Designing a minibinder for a plasmid stabilization protein

The target is a plasmid stabilization protein from Alphaproteobacteria.

Target sequence: MKTVEIKQRAMDDLREISDYIARDDPSQAESYIAELLKRIAWVGDNPLLYRVRLRWKYDLRIAHHGRYQIVYRADDVSVVILRVAHSSRDLNALLEEIE

Starting binder sequence: MSKKFAEKVIKEFKDAIEEAKKNRKKISRREVFLTILILALALGLPEGFAEKLLSGNKKKPFTFEELEALADIFEEEAKKQ

Co-folded model of the target and the binder:
């Protein structure tokens, strides 16, 4: 079982998603964030189920939850969540901000 | 590794509580909810742990006493790692 770390940029992504949804429905914002974090926990338990999507600085993997994608990397001891973004977002632009 | 990340998040949460007290501001329920879920995940706590802590009165903001108690709970959980 691998531990899960969420990088600061991904934590900020989650806050932005929560704030965006809450403009219309604060209750939905809470439930959707809980769903995203449950998906992140599932990724922590099954980190290699998603194939490597982009060989940039790391072997990056992408898990999906609804309209959102969870960009992460995994090593022997941990899963690191790098970004959480709407699937319409340009993946390359998101990755430039990870540095 | 996860312990170190969790300790960082706990410290940031405690700092946010103190800043909110100083500025006489509330910490939104959504921010608390996000923080507690992240901590439960980072510490590998059982499914439902965070939700049980947060299942109380959803209508009212957390008091500073409640927020401090939440921070203490996760600090104790981190020590068990």
């Amino acid at each position: 079982m691998k531990t899960v770390e969420i990088k600061q940029r991904a934590m900020d992504d989650l806050r932005e998603i929560s704030d965006y949804i809450a403009r219309d429905d604060p209750s939905q914002a809470e439930s959707y964030i809980a769903e995203l974090l449950k998906r992140i926990a599932w990724v922590g338990d099954n980190p290699l189920l998603y194939r490597v999507r982009l060989r940039w600085k790391y072997d990056l993997r992408i898990a999906h939850h609804g309209r959102y994608q969870i960009v992460y990397r995994a090593d022997d001891v941990s899963v690191v969540i790098l970004r959480v973004a709407h699937s319409s977002r340009d993946l390359n632009a998101l990755l430039e901000e990870i540095e | 590794m996860s312990k170190k990340f969790a300790e960082k998040v706990i410290k940031e949460f405690k700092d946010a509580i103190e800043e909110a007290k100083k500025n006489r501001k509330k910490i939104s329920r959504r921010e608390v909810f996000l923080t507690i879920l992240i901590l439960a995940l980072a510490l590998g706590l059982p499914e439902g742990f965070a939700e049980k802590l947060l299942s109380g009165n959803k209508k009212k903001p957390f008091t500073f006493e409640e927020l401090e108690a939440l921070a203490d709970i996760f600090e104790e959980e981190a020590k068990k790692q």

All structures and effects described here come from computational prediction and may not reflect real binding.

Do F5->H and E12->L, both in the binder's first helix, weaken predicted binding? No, it is about equivalent, and the starting design is kept. Binder F5 rests against the target's E5, I6 and M11. Histidine gives up M11 but hydrogen-bonds to the backbone of target I6, which may be an even trade. Binder position 12 only grazes the target either way.

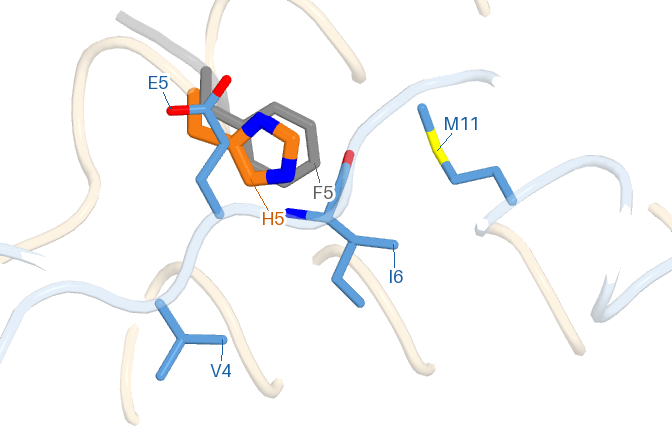
F5->H beside target V4, E5, I6 and M11, with the old side chain gray, the new one orange and target residues blue. Throughout, dashed lines are the polar contacts of just the one model drawn; the text follows the consensus of the predictions, so the two can differ.

How do R29->F and F33->V, in the binder's second helix, affect the predicted favourability of binding? It goes down. Binder R29 forms a salt bridge with target E30, while F33 lies against target E30 and A34. Phenylalanine cannot pair with a charge and valine covers less surface, so either loss could matter. The variant cannot be placed reliably on the target.

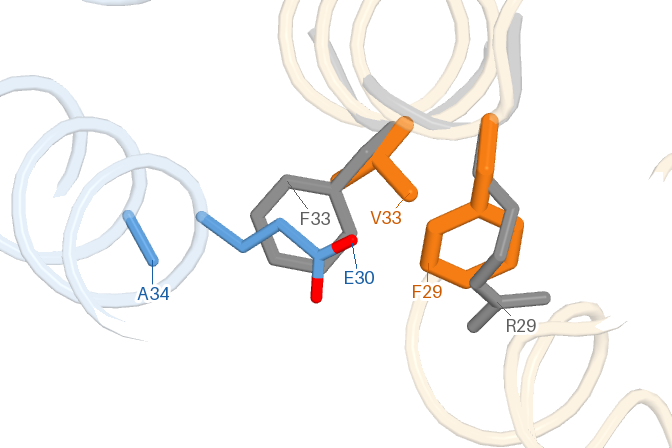
F33->V and R29->F near target E30 and A34.

Can R30->W and I38->L go into the second helix without worry about losing binding? No, predicted binding drops sharply. Binder R30 hydrogen-bonds to target S18, forms a salt bridge with D19 and touches A22, a largely polar site that a bulky tryptophan may suit poorly. Leucine also changes the shape that binder I38 presents to target I6, M11 and L37. With no dependable model of the complex, the two effects cannot be separated.

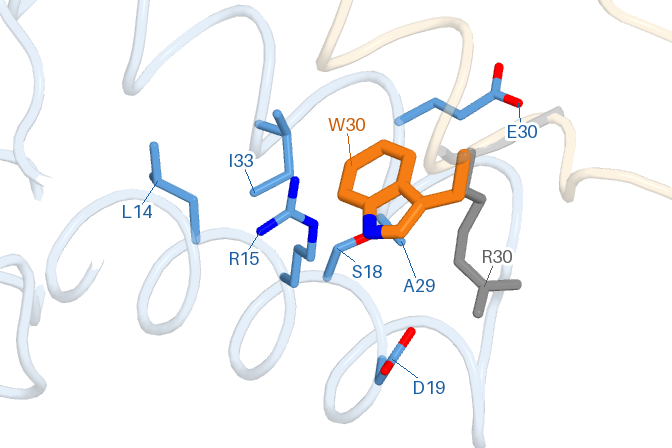
R30->W, laid onto the earlier design's pose, near target R15, S18, D19 and E30.

Up, down or flat: where do L34->E and L41->M, in the second helix, take predicted binding? Flat, so neither is kept. Binder 34 exchanges contact with target L14 and R15 for a hydrogen bond to S18 and contact with I33. Binder 41 stays hydrophobic, holding target I40 and A41 while shifting from V4 to I6. The new contacts may offset the losses, which include the salt bridge from binder E31 to target R15.

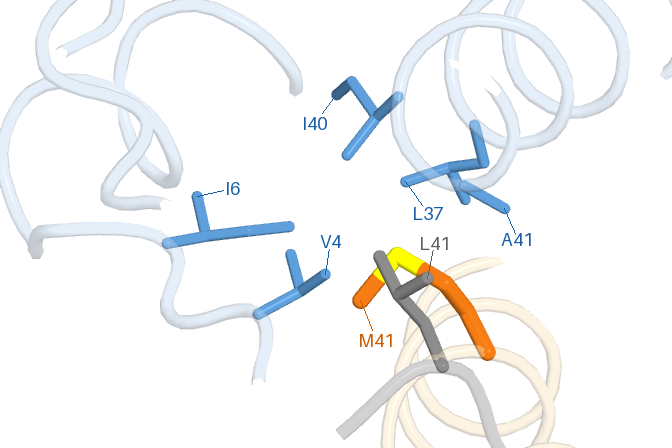
L41->M among target V4, I6, I40 and A41.

Does E47->D, in a binder loop, make for a weaker predicted binder? Not weaker, just comparable, and it is set aside. Neither acid makes steady contact with the target. Binder R30 loses its hydrogen bond to target S18 and binder F33 its contact with target A34, at no evident cost.

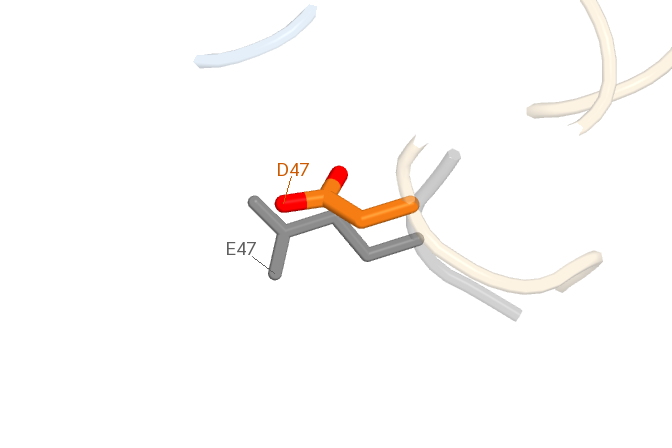
E47->D, with no target residue close enough to be drawn.

What happens to the expected favourability of binding with F5->A in the first helix and R29->Y in the second? It falls. Alanine removes the ring that meets target E5, I6 and M11, and tyrosine removes the charge that pairs with target E30. Both are plausible causes, but the binding arrangement is too uncertain to tell.

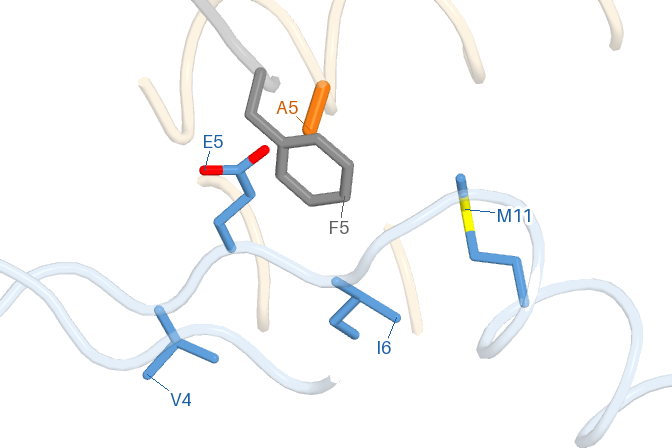
F5->A beside target E5, I6 and M11.

Is it safe to order F5->N, R29->Q and E51->D, one in each of the binder's first three helices? No, binding is predicted to drop. Asparagine offers little hydrophobic surface to target I6 and M11, and glutamine cannot keep the salt bridge to target E30. Binder E51 only brushes target K38, so it seems the least likely cause, though no reliable placement emerges.

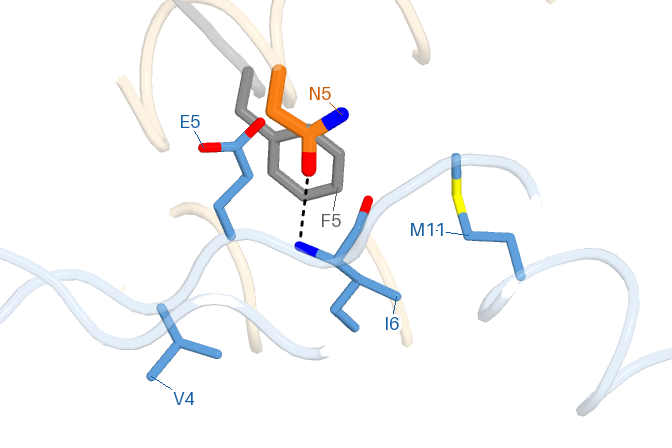
F5->N beside target E5, I6 and M11.

Does predicted binding go up, down or stay flat with G44->R, in the loop after the second helix? Up, and this becomes the best design so far. Glycine makes no steady contact, whereas arginine reaches the backbone of target K2 with a hydrogen bond and forms a salt bridge with target D45. A long, positive side chain appears to use partners that were sitting idle. Binder M1 also gains contact with target T3, and binder K8 a hydrogen bond to target Q8.

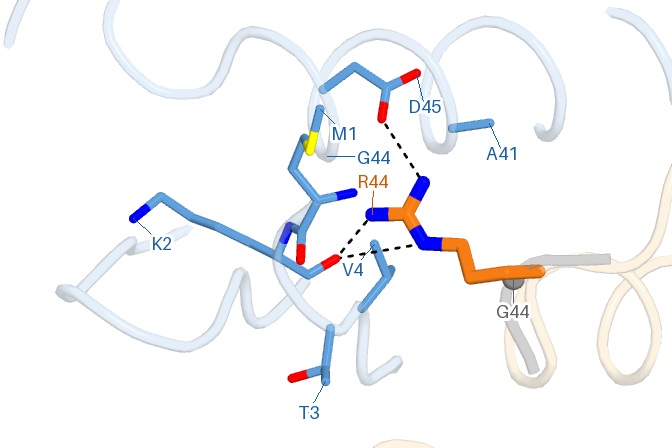
G44->R near target M1, K2 and D45.

Might E31->Q, in the second helix, weaken predicted binding? Yes, it is weaker than the best design so far. Binder E31 forms a salt bridge with target R15. Glutamine is similar in size but neutral and makes no steady contact, which suggests that the charge is useful in this design.

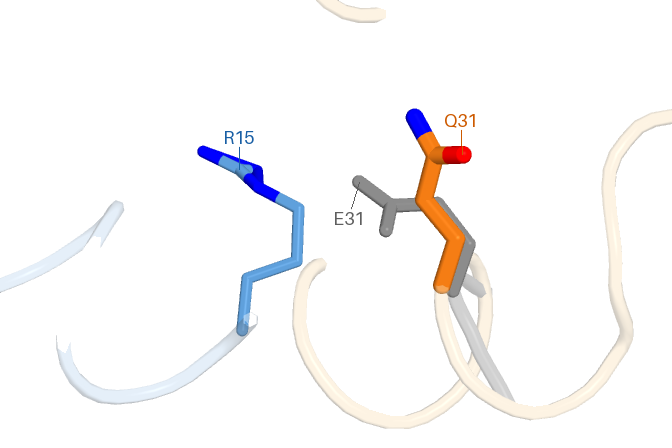
E31->Q opposite target R15.

How does the computed favourability of binding respond to F33->G in the second helix? It goes down steeply, and the binder has no trustworthy position on the target. Glycine removes the whole side chain that covers target E30 and A34, and it also tends to destabilize helices. Either effect could explain the large cost of this single replacement.

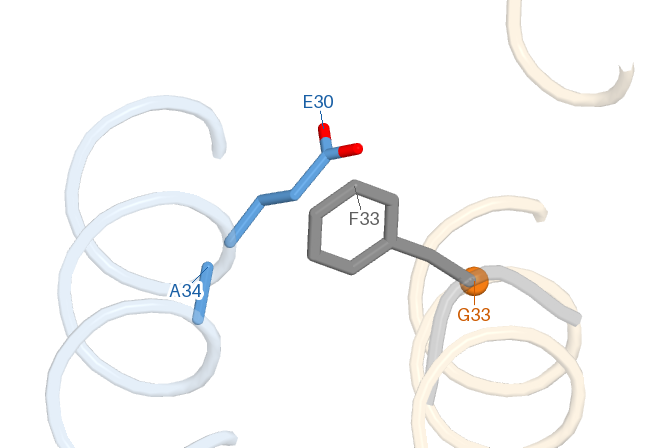
F33->G near target E30 and A34.

Can I order R30->H in the second helix, together with E47->D in the loop, without losing binding? Yes, binding is predicted to improve, and both are carried forward. Histidine replaces the salt bridge to target D19 with a hydrogen bond and sits against S18 and A22. Binder L34 gains target I33, although binder E31 loses its salt bridge to target R15 and binder F33 loses target A34. Binder D47 has no steady contact and made little difference earlier, so a better fit of the compact ring is the likelier explanation.

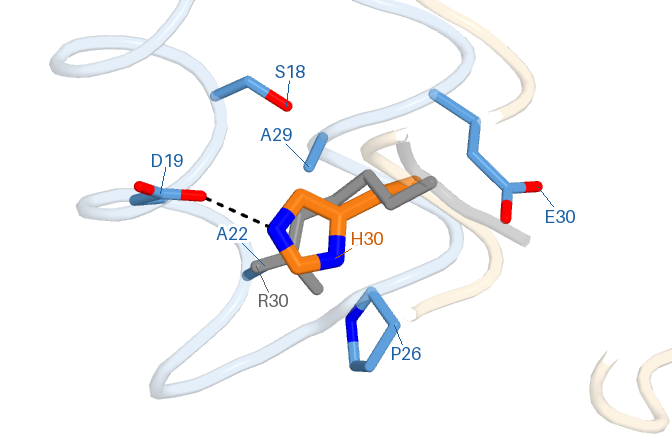
R30->H near target S18, D19 and A22.

Up, down or flat: what is predicted for S2->R near the binder's N-terminus, with R29->M and L34->T in the second helix? Far down. Methionine gives up the salt bridge to target E30, and the small, polar threonine is unlikely to cover target L14, R15 and I33 as leucine does. Arginine also adds bulk where serine touches target T3. The modelled complex is too doubtful to single out a cause.

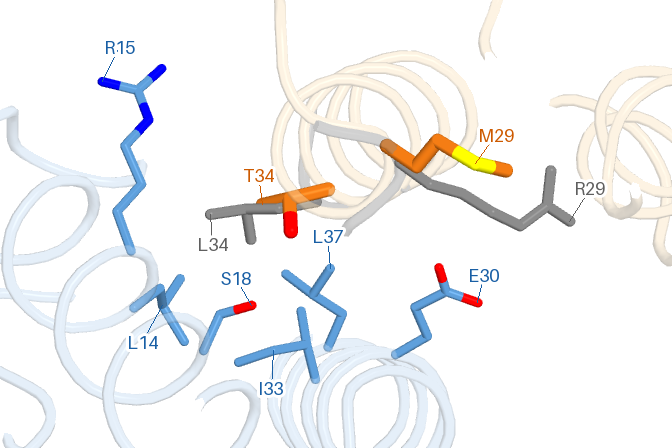
L34->T and R29->M near target L14, R15, E30 and I33.

Do M1->K at the N-terminus and R29->H and L37->M in the second helix weaken predicted binding? They strengthen it, in fact, and all three join the best design so far. Binder H29 holds target E30 through a hydrogen bond, so a salt bridge from this position is not essential. Binder M37 keeps leucine's contacts with target A34 and L37, while K1 loses a faint contact with target T3. Binder F33 now meets target I33 and A34, hinting at snugger packing, but no one replacement can take the credit.

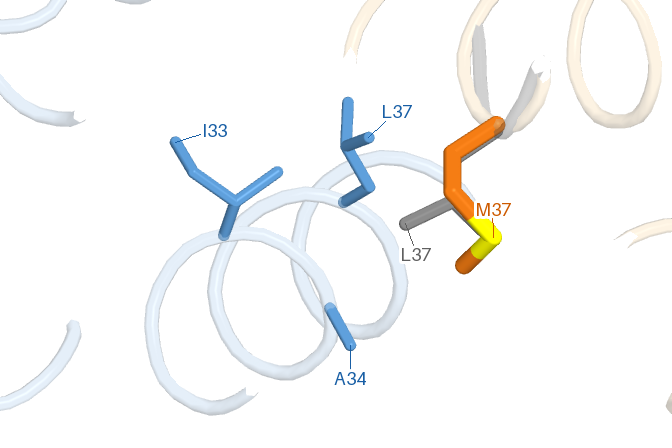
L37->M against target I33, A34 and L37.

How is predicted binding affected by L41->R in the second helix and K58->T in a later loop? It becomes far less favourable, with no convincing bound arrangement. Binder L41 sits among target V4, I40 and A41, a nonpolar patch where a charge is probably costly to bury. Threonine also removes the salt bridge from binder K58 to target E30.

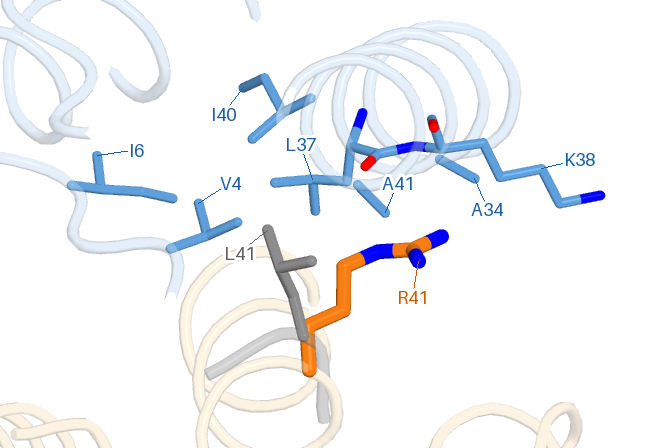
L41->R among target V4, I40 and A41.

Can the second-helix neighbours H29->E and H30->T be ordered without putting binding at risk? No, a large drop is predicted. Binder E29 makes no steady contact and may be repelled by target E30. Binder T30 only skims target R15, S18 and D19, losing the histidine's hydrogen bonds to D19 and E30. Binder E31 regains its salt bridge to target R15, which evidently does not compensate.

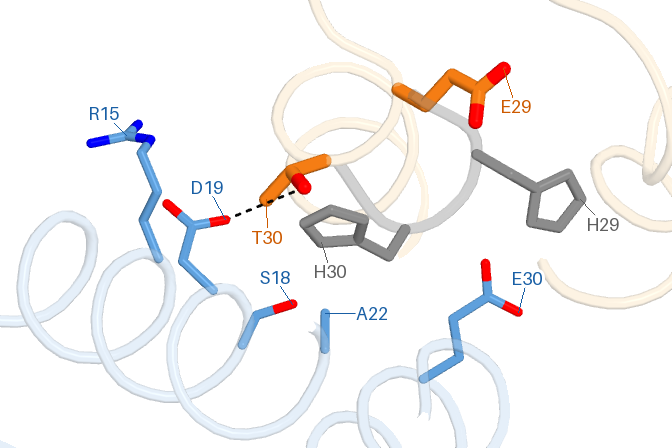
H30->T and H29->E near target S18, D19, A22 and E30.

Is predicted binding up, down or flat with E12->G in the first helix and R44->L in the loop? Down. Leucine still touches target M1 but cannot bond to the K2 backbone or pair with D45, in keeping with the idea that arginine's polar tip is what helps. Glycine may contribute too, since binder 12 loses its slight contact with target Q8 and binder K8 loses its hydrogen bond there.

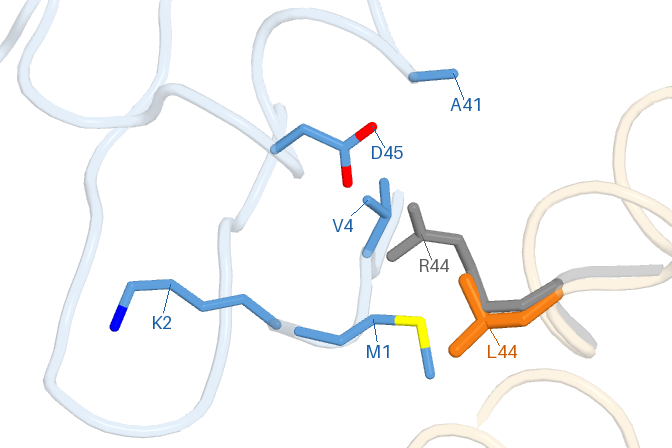
R44->L near target M1, K2 and D45.

Would S2->T near the N-terminus, with M37->L and L41->W in the second helix, give a weaker predicted binder? Yes, a much weaker one. Threonine is a modest change beside target T3, and leucine at binder 37 already met target A34 and L37 in earlier designs. Suspicion therefore falls on tryptophan, which may be too large for the space among target V4, I40 and A41, though there is no reliable structure to confirm it.

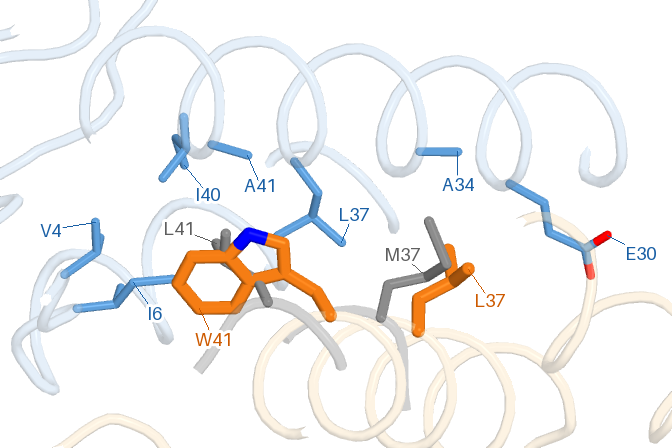
L41->W and M37->L near target V4, A34, L37, I40 and A41.

What does N57->D, in a binder loop, do to the expected favourability of binding? It is essentially unaffected, and the replacement is not kept. Neither side chain has steady contact with the target, which probably explains why the added charge matters little.

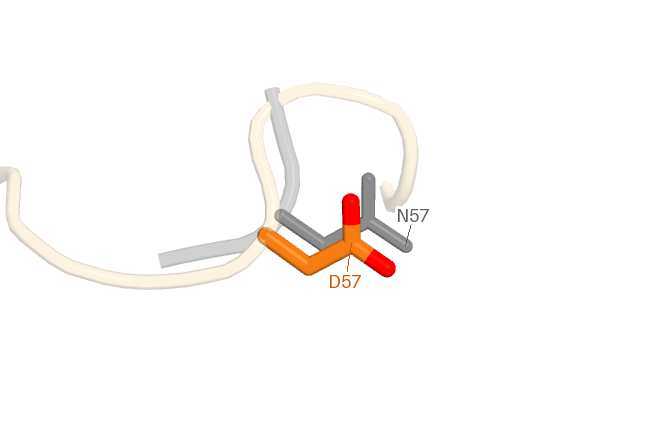
N57->D, with no target residue near enough to be drawn.

Can I order S2->N near the N-terminus, with F5->M and E12->Q in the first helix, and keep binding? Yes, predicted binding improves, and all three are kept. Binder N2 trades contact with target T3 for a hydrogen bond to the V4 backbone. The flexible M5 retains target E5 and I6 and recovers M11, and Q12 turns a glancing contact with target Q8 into a hydrogen bond. Binder V9 gains target M11 and binder L41 gains target L37, while binder I38 loses target I6. Any of the three replacements could contribute.

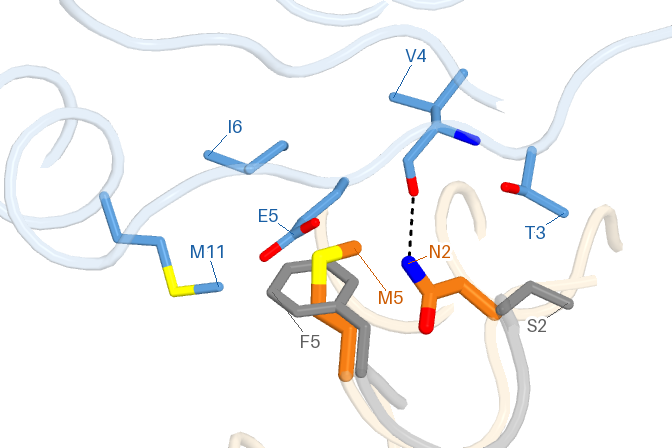
F5->M and S2->N along target T3, V4, E5, I6 and M11.

This variant is the best design overall, with a confidently modelled interface and predicted binding far better than at the start. It carries M1->K, S2->N, F5->M, E12->Q, R29->H, R30->H, L37->M, G44->R and E47->D.

Final binder sequence: KNKKMAEKVIKQFKDAIEEAKKNRKKISHHEVFLTIMILALALRLPDGFAEKLLSGNKKKPFTFEELEALADIFEEEAKKQ

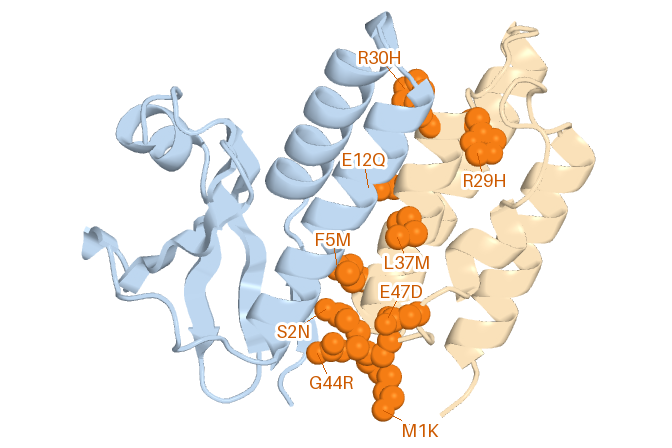
The final complex, with the target pale blue, the binder pale orange and side chains that differ from the start as orange spheres.

The predictions favor a hydrophobic face on the binder's second helix. F33, L34, M37, I38 and L41 together cover target V4, L14, I33, A34, L37, I40 and A41. Position 33 appears to need a substantial side chain, and 41 a medium-sized nonpolar one, although 34 can accept a glutamate that finds a hydrogen bond. In the first helix, M5 and V9 extend this cover to target I6 and M11.

Around that face, the predictions favor well-matched polar partners. The clearest is binder R44, facing target D45 and the K2 backbone. Histidines at binder 29 and 30, supported by K58, serve the acidic target residues E30 and D19, while binder N2 bonds to the target V4 backbone and binder K8 and Q12 to target Q8. Glutamate at binder 31 helps when paired with target R15, but ends up close to the like-charged target D19.

They argue against glycine at binder 33 and, less certainly because the replacements came in groups, against arginine or tryptophan at 41, tryptophan or threonine at 30, and an acidic or hydrophobic side chain at 29. Conservative replacements at binder loop positions 47 and 57 make little predicted difference on their own.